User: The target is small ribosomal subunit protein eS24 from Nitrososphaerota.

Target sequence: MNIEVIQDRENPLLNRRELDLLIHYESSTPKREDLRKAISEKYGVEVERVIIEKMESLFGTRRARAHVHIYDTVEDAKRYERKHILRRHGLIMEEAKQVG

Starting nanobody, numbered sequentially along the chain: EVQLVESGGGVVQPGGSLRLSCAASGFTFKYNTLYWYRQAAGIERELIASIRYKGPPRYVKSVKGRFTISRDNSENTMYLQMNSLRAEDTGLYYCAKEGNWYPIGGYYPNRNDLYWGQGTLVTVSS

In silico complex, binder last:
């Protein structure tokens, strides 16, 4: 896949970098985890710091749009990212019927 | 537009030192992976060092322990400190910026996907 960075900005209030990406692929739509690993390798950060907030296929074009957060630390990701996104990334356990 | 301008090349005796600079513009410097390549006469360009946003710098065996890649994100400048220079270090030194191709599993794209500077000449001779 080819990853084109459309927008790249820091958010110091949430200790994260925010990327808007256009992904060009040749065969099948890349999985969220494949993109996470590519971004982790590109920036030299732990994969747990890379959150794919949104990824949408553009049907018929072999392209996808993605919004990505790269947190300064894994703890910042767990602190500031929405819980359902963290669960989707395997960073927190499923929390079905907790006391509280 | 991406621009990369090398400087600091020159003539030095074996065992000497040089510091190369690469001034960069046209992209968010600190988040991009940068490289030093060198080209000796009659040989293709070879990667010698790389530096990512985070994580340790990487070096080929022939320069590890002698060369140090670094970056100054406030000045948008990458450096190569070259110590204990040898005659075989003679060549044209290029800085380069990563391209848009990010293969799964860390496969490195070919040199045609990189953005290149014009090079600075280093000559190590007695």
């Amino acid at each position: 896949m080819n990853i084109e960075v459309i927008q790249d900005r820091e958010n110091p209030l949430l200790n994260r970098r925010e990327l808007d990406l256009l992904i060009h692929y040749e065969s099948s739509t890349p999985k969220r985890e494949d993109l996470r690993k590519a971004i982790s390798e590109k920036y030299g950060v732990e994969v747990e710091r890379v959150i794919i907030e949104k990824m949408e296929s553009l049907f018929g074009t072999r392209r996808a749009r993605a919004h990505v957060h790269i947190y300064d630390t894994v703890e910042d990701a767990k602190r500031y990212e929405r819980k359902h996104i963290l669960r989707r990334h395997g960073l927190i356990m499923e929390e079905a019927k907790q006391v509280g | 537009e991406v621009q990369l301008v090398e400087s600091g090349g020159g003539v030095v005796q074996p065992g000497g030192s040089l510091r190369l600079s690469c001034a960069a513009s046209g992209f968010t410097f600190k988040y991009n992976t940068l490289y030093w390549y060198r080209q000796a006469a009659g040989i293709e360009r070879e990667l010698i060092a790389s530096i990512r946003y985070k994580g340790p710098p990487r070096y080929v065996k022939s320069v590890k322990g002698r060369f140090t890649i670094s970056r100054d994100n406030s000045e948008n400048t990458m450096y190569l400190q070259m110590n204990s220079l040898r005659a075989e270090d003679t060549g044209l030194y290029y800085c380069a910026k990563e391209g848009n191709w990010y293969p799964i599993g860390g496969y490195y794209p070919n040199r045609n996907d990189l953005y290149w500077g014009q090079g600075t000449l280093v000559t190590v001779s007695s």

All structures and binding outcomes here are computed predictions, not assay results.

Is there any binding penalty from Y102S? The binder's Tyr102, in CDR3, rests against target Ile3, Ala38 and Lys42 and hydrogen-bonds to that lysine.

Expert: Yes, a penalty is predicted, so the starting design remains the baseline. No reliable binding pose emerges, but serine is probably too small to cover the surface under the ring.

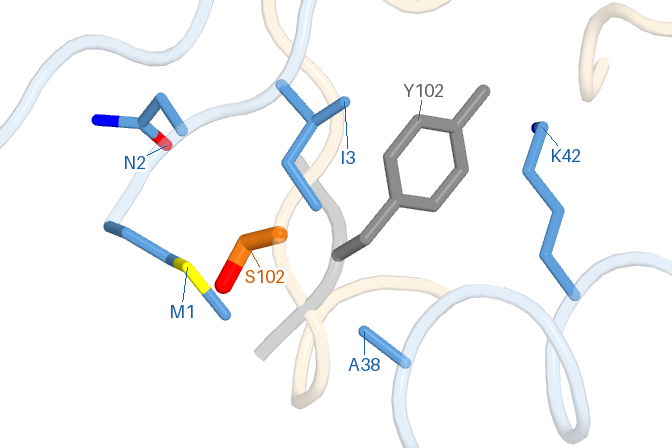
Y102S near target Ile3, Ala38 and Lys42, with the old side chain gray, the new one orange and target residues blue. Dashes in these pictures mark polar contacts in a single prediction; the description keeps to bonds found in a majority of the models.

User: What happens to binding with Y31E? In CDR1, Tyr31 touches target Glu10 and Arg17 and hydrogen-bonds to Glu10.

Expert: Predicted binding decreases. The variant's placement is uncertain, though glutamate plausibly sacrifices ring packing while bringing a negative charge close to target Glu10.

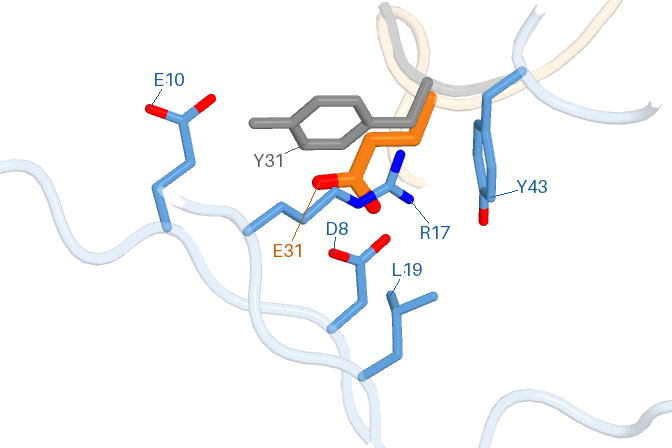
Y31E overlaid on the baseline pose, near target Glu10 and Arg17.

User: Glu98 in CDR3 forms a salt bridge with target Lys42. With E98M, is binding tightened or loosened?

Expert: Loosened, by the look of the prediction. There is no dependable pose to inspect, but uncharged methionine cannot keep that salt bridge, which is the likely cost.

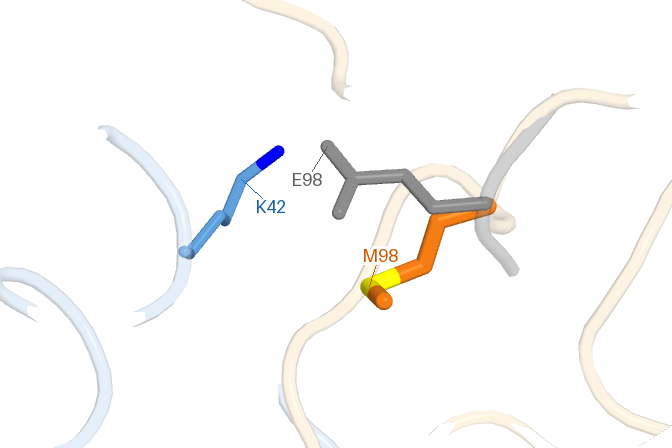
E98M overlaid on the baseline pose, beside target Lys42.

User: What's the verdict on Y102F? It keeps the ring that meets target Ile3, Ala38 and Lys42 and removes the hydroxyl.

Expert: Unfavourable, with weaker predicted binding. The new contacts are unclear. The hydroxyl seems to matter, perhaps through the hydrogen bond to target Lys42 or by suiting a partly exposed site.

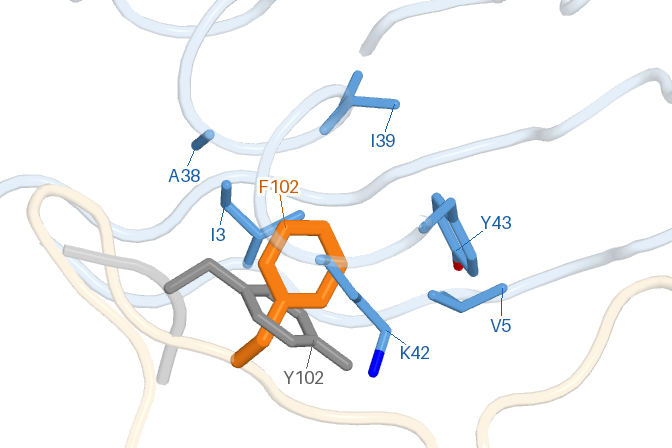
Y102F among target Ile3, Val5, Ala38, Lys42 and Tyr43.

User: Arg52 in CDR2 makes a salt bridge to target Glu41, hydrogen-bonds to its backbone and touches Gly44. Does the R52H variant outperform the baseline?

Expert: No, it is predicted to underperform. Its pose is unresolved, but histidine, shorter and mostly neutral, is unlikely to reproduce arginine's hold on target Glu41.

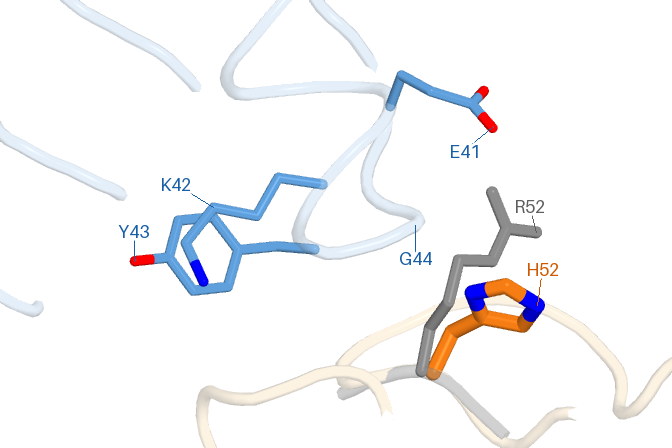
R52H overlaid on the baseline pose, near target Glu41 and Gly44.

User: Ile104 in CDR3 lies against target Met1 and Asp34. In which direction does I104V push binding?

Expert: Sharply upward in the prediction, making this variant the baseline. Val104 forms a backbone hydrogen bond with target Met1 and nestles against Met1, Ile3 and Ala38. Binder Arg52 gains contact with target Tyr43, and binder Trp101 with target Glu4, while binder Thr33 loses its hydrogen bond to the target's Lys42 backbone. The smaller side chain may let the loop sit closer to the target's N-terminus.

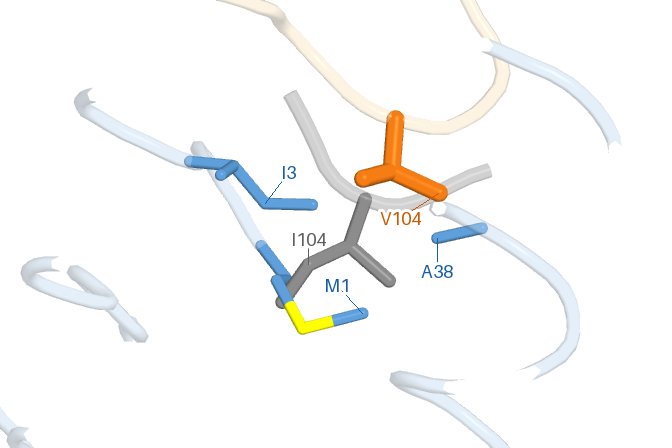
I104V with the old binder overlaid on the new pose, near target Met1, Ile3 and Ala38.

User: Binder Tyr102 now pairs its backbone with target Ile3 and touches Ile3 and Lys42. Any penalty from Y102R?

Expert: Yes, a large predicted penalty, with no trustworthy pose. Arginine replaces a flat ring with a flexible, positive side chain that target Lys42 may repel.

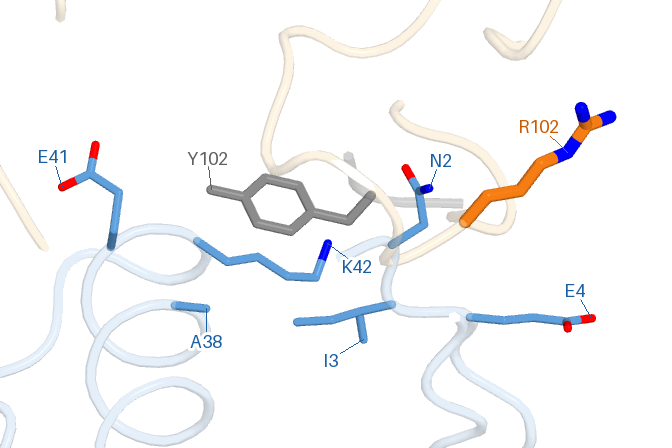
Y102R overlaid on the baseline pose, near target Ile3, Glu41 and Lys42.

User: Pro103 in CDR3 only grazes target Met1 and Asn2. What happens if I introduce P103N?

Expert: Predicted binding increases, and the mutation joins I104V in the baseline. The Asn103 backbone hydrogen-bonds to target Asn2. Replacing proline frees a backbone NH and relaxes the loop's geometry, either of which could help.

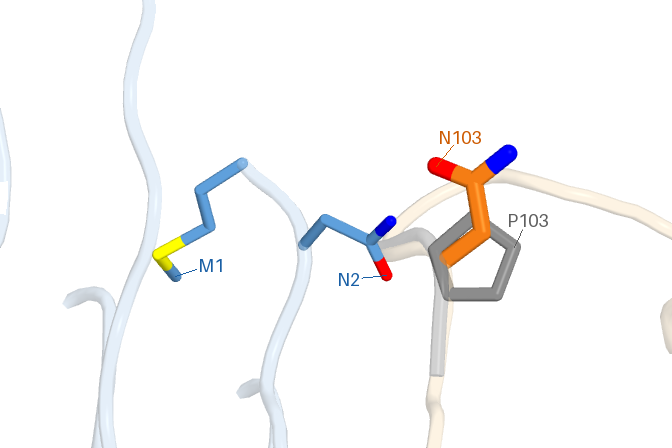
P103N beside target Met1 and Asn2.

User: Binder Tyr31 now leans on target Glu10 and Arg17, with its backbone hydrogen-bonded to Arg17. Does Y31V tighten or loosen binding?

Expert: It loosens it, as modelled. Val31 still touches target Arg17 but loses the hydrogen bond and the Glu10 contact, and binder Lys30 ends up near the similarly charged Arg17. Valine is probably too short to span both target residues.

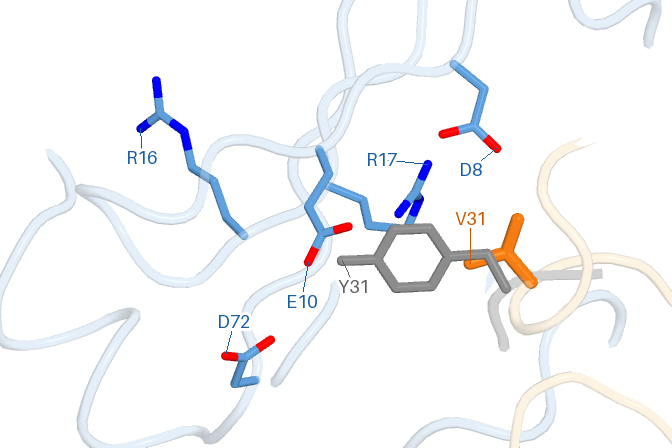
Y31V near target Glu10 and Arg17.

User: What's the verdict on Y31L/Y102L? The first tyrosine contacts target Glu10 and Arg17, the second target Ile3, Ala38 and Lys42.

Expert: Unfavourable, with much weaker predicted binding. Leu31 retains the old contacts. Leu102 keeps its backbone bond to target Ile3 and touches Ile3 and Lys42, but trades Ala38 for Val5 and Tyr43. Binder Asn103 and Val104 lose their backbone bonds to target Asn2 and Met1. That suggests a displaced CDR3, although the effects of the two mutations cannot be separated.

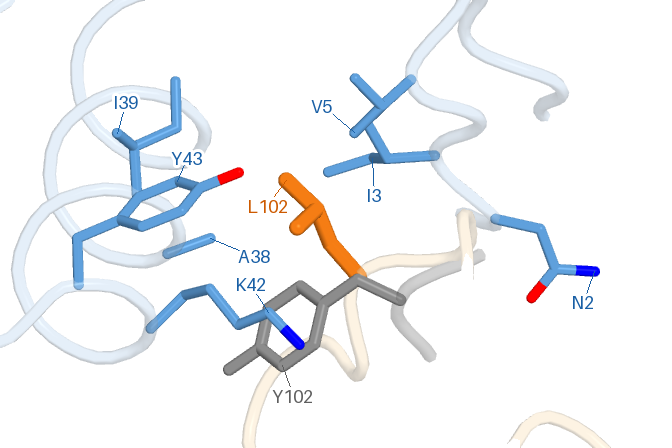
Y102L among target Ile3, Val5, Ala38, Lys42 and Tyr43.

User: Arg58 in CDR2 forms a salt bridge with target Glu41. Is it fair to say R58N outperforms the baseline?

Expert: No, it underperforms in the prediction. Asn58 makes no lasting target contact. Binder Arg52 also loses its salt bridge to target Glu41, and binder Asn103 its bond to target Asn2. The two arginines may work together to hold the glutamate.

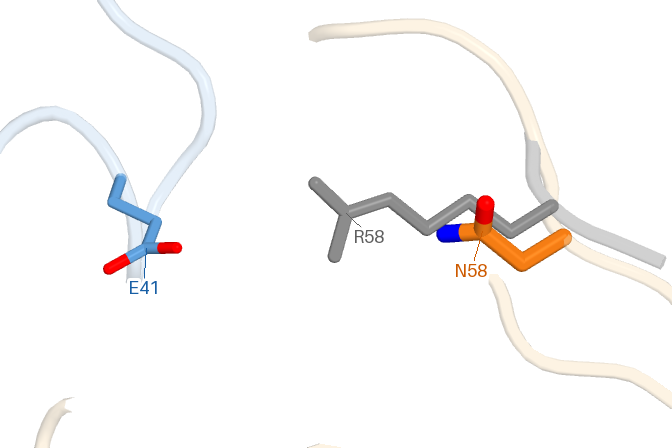
R58N and target Glu41.

User: In which direction does Y102I/R111P push binding? Binder Tyr102 sits on target Ile3, Ala38 and Lys42, while Arg111, also in CDR3, has no consistent contact.

Expert: Steeply downward, by prediction. Ile102 makes the same contacts as leucine, and Pro111 stays unengaged. Binder Trp101 gains target Ile3, but the backbone bonds from Asn103 and Val104 disappear, as does Val104's contact with target Ala38. A branched aliphatic residue at 102 may shift the loop, though the proline could also contribute.

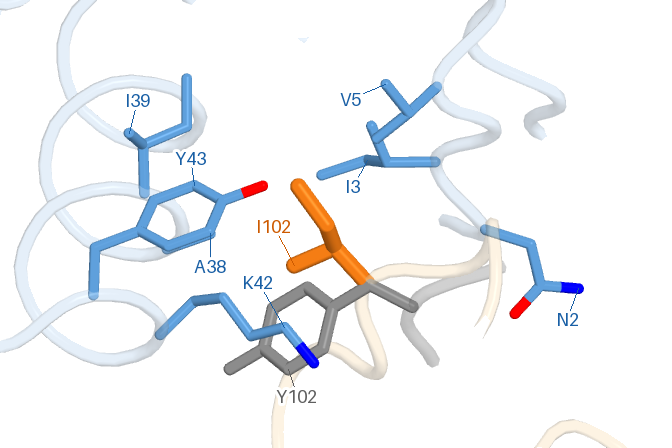
Y102I among target Ile3, Val5, Ala38, Lys42 and Tyr43.

User: Any penalty from G55A/E98D? Gly55 in CDR2 shares a backbone hydrogen bond with target Gly44, and binder Glu98 pairs with target Lys42.

Expert: Yes, a heavy one is predicted, and the binding geometry is uncertain. Alanine might strain a turn that needs glycine, or aspartate might fall short of the lysine. Neither mutation can be singled out.

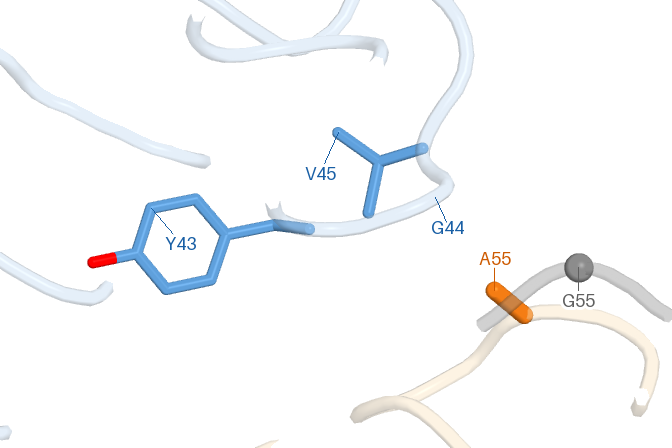
G55A beside target Tyr43, Gly44 and Val45.

User: What happens with R58D/V104T? Binder Arg58 pairs with target Glu41, and binder Val104 contacts target Met1, Ile3 and Ala38.

Expert: Expected binding decreases greatly, with no convincing pose. Aspartate could repel target Glu41, and threonine brings a hydroxyl to a nonpolar patch. Either or both may be responsible.

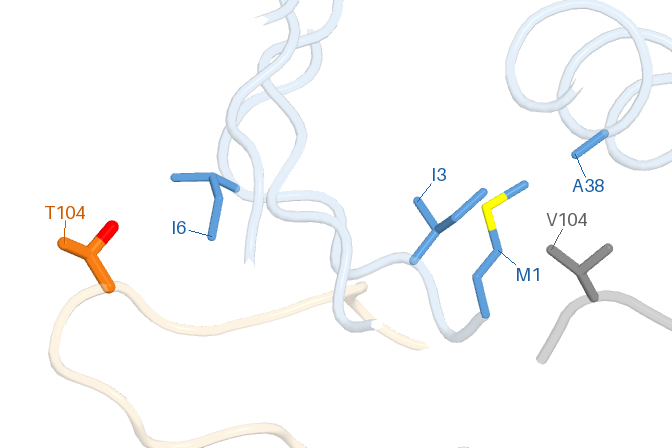
V104T overlaid on the baseline pose, near target Met1, Ile3 and Ala38.

User: Binder Asn103 bonds to target Asn2 through its backbone. With N103Q, is binding tightened or loosened?

Expert: Seemingly neither in the prediction, so Asn103 stays. Gln103 rests against target Asn2 without that hydrogen bond. This suggests the benefit of P103N owes more to removing proline than to one particular bond.

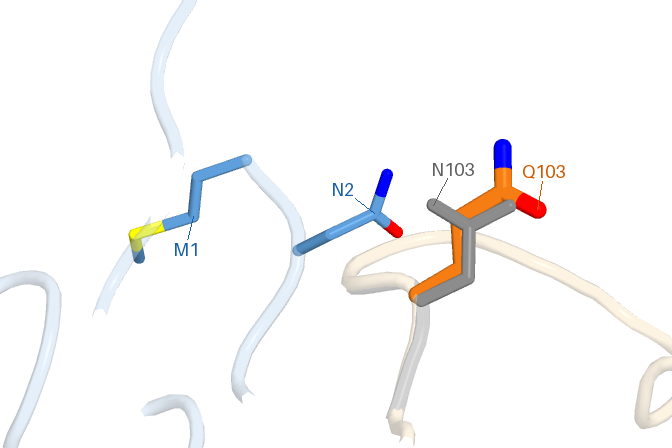
N103Q beside target Met1 and Asn2.

User: What's the verdict on Y102Q, replacing the ring that lies on target Ile3, Ala38 and Lys42?

Expert: Strongly unfavourable for predicted binding. The variant cannot be placed reliably. Glutamine can form hydrogen bonds, but presumably lacks the broad, rigid surface that tyrosine supplies.

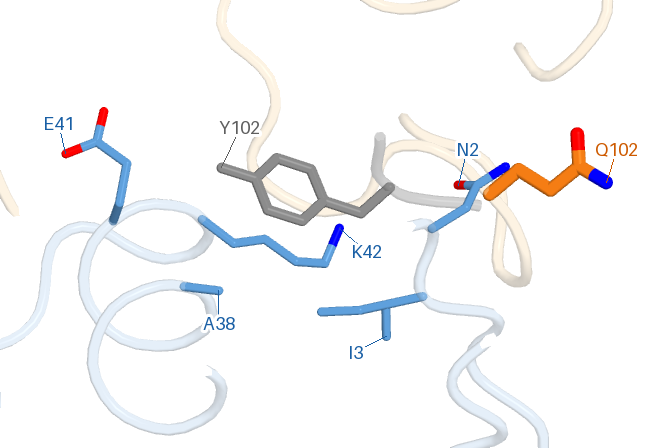
Y102Q overlaid on the baseline pose, near target Ile3, Ala38 and Lys42.

User: Binder Val104 touches target Met1, Ile3 and Ala38 and pairs with the Met1 backbone. Does the reversion V104I outperform the baseline?

Expert: No, it is predicted to underperform by a wide margin. Ile104 keeps all those contacts, and only binder Asn103's bond to target Asn2 is lost. N103Q loses that bond harmlessly, so the contacts don't explain the drop. Crowding by the extra carbon is one possibility.

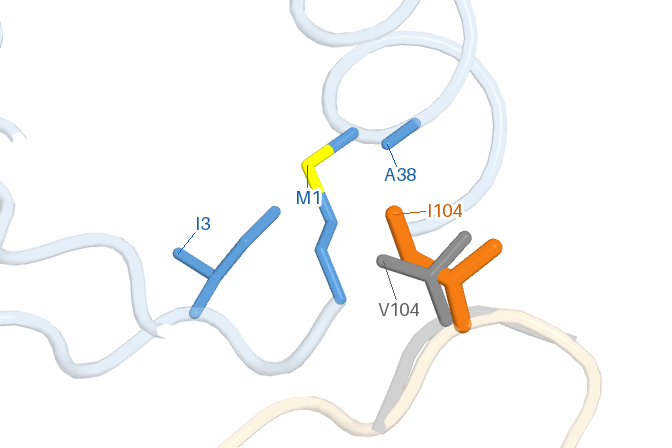
V104I against target Met1, Ile3 and Ala38.

User: In which direction does Y31H/Y53F push binding? Binder Tyr31 contacts target Glu10 and Arg17, and Tyr53 in CDR2 lies against target Tyr43 and Val45.

Expert: Upward, as computed, and both mutations enter the baseline. His31 preserves the packing and the backbone bond to target Arg17, and adds a hydrogen bond to Glu10. Phe53 keeps the same neighbours without a hydroxyl. The added bond or the less polar ring could help, but neither mutation is assessed alone.

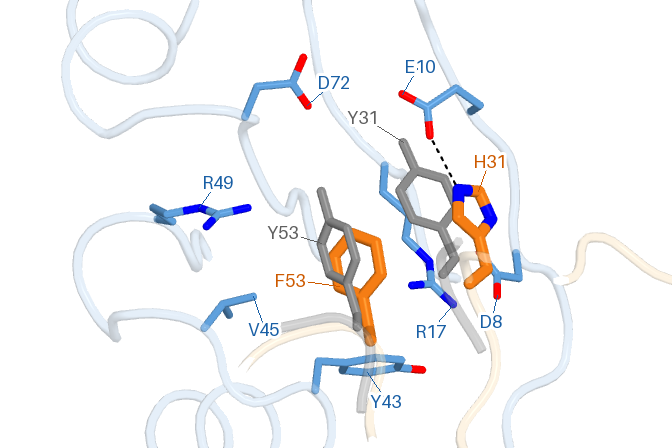
Y31H/Y53F with target Glu10, Arg17, Tyr43 and Val45.

User: Which design ranks best overall?

Expert: The Y31H/Y53F/P103N/I104V variant, which has a confidently modelled interface and is predicted to bind far better than the starting nanobody.

Its sequence: EVQLVESGGGVVQPGGSLRLSCAASGFTFKHNTLYWYRQAAGIERELIASIRFKGPPRYVKSVKGRFTISRDNSENTMYLQMNSLRAEDTGLYYCAKEGNWYNVGGYYPNRNDLYWGQGTLVTVSS

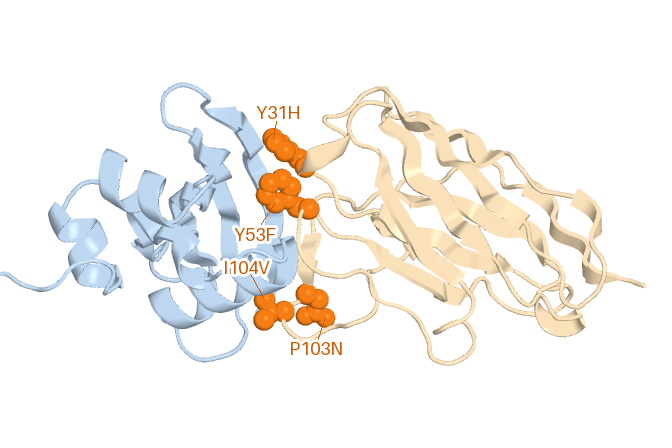
The whole final complex, with the target pale blue, the binder pale orange and side chains that differ from the start as orange spheres.

User: What does this target want from a binder?

Expert: The predictions favour a CDR3 that runs along the target's N-terminal segment, with binder Asn100, Tyr102 and Val104 pairing backbones with target Val5, Ile3 and Met1, and binder Trp101 covering target Asn2, Glu4 and His24. Position 102 prefers tyrosine over every replacement tried, even phenylalanine. Position 104 strongly prefers valine to isoleucine, and 103 accepts asparagine or glutamine in place of proline.

They also favour long, complementary charges at the target's helix: binder Arg52 and Arg58 for target Glu41, and binder Glu98 for target Lys42. Nearby, an aromatic ring at binder position 53 covers target Tyr43 and Val45, while the binder's Lys54 and Gly55 backbones bond to target Tyr43 and Gly44. Binder position 31 suits a residue such as histidine or tyrosine that reaches both target Glu10 and Arg17.

The predictions argue against replacing Tyr102, adding bulk at 104, keeping proline at 103, putting glutamate or valine at 31, or removing the charges at 52, 58 and 98.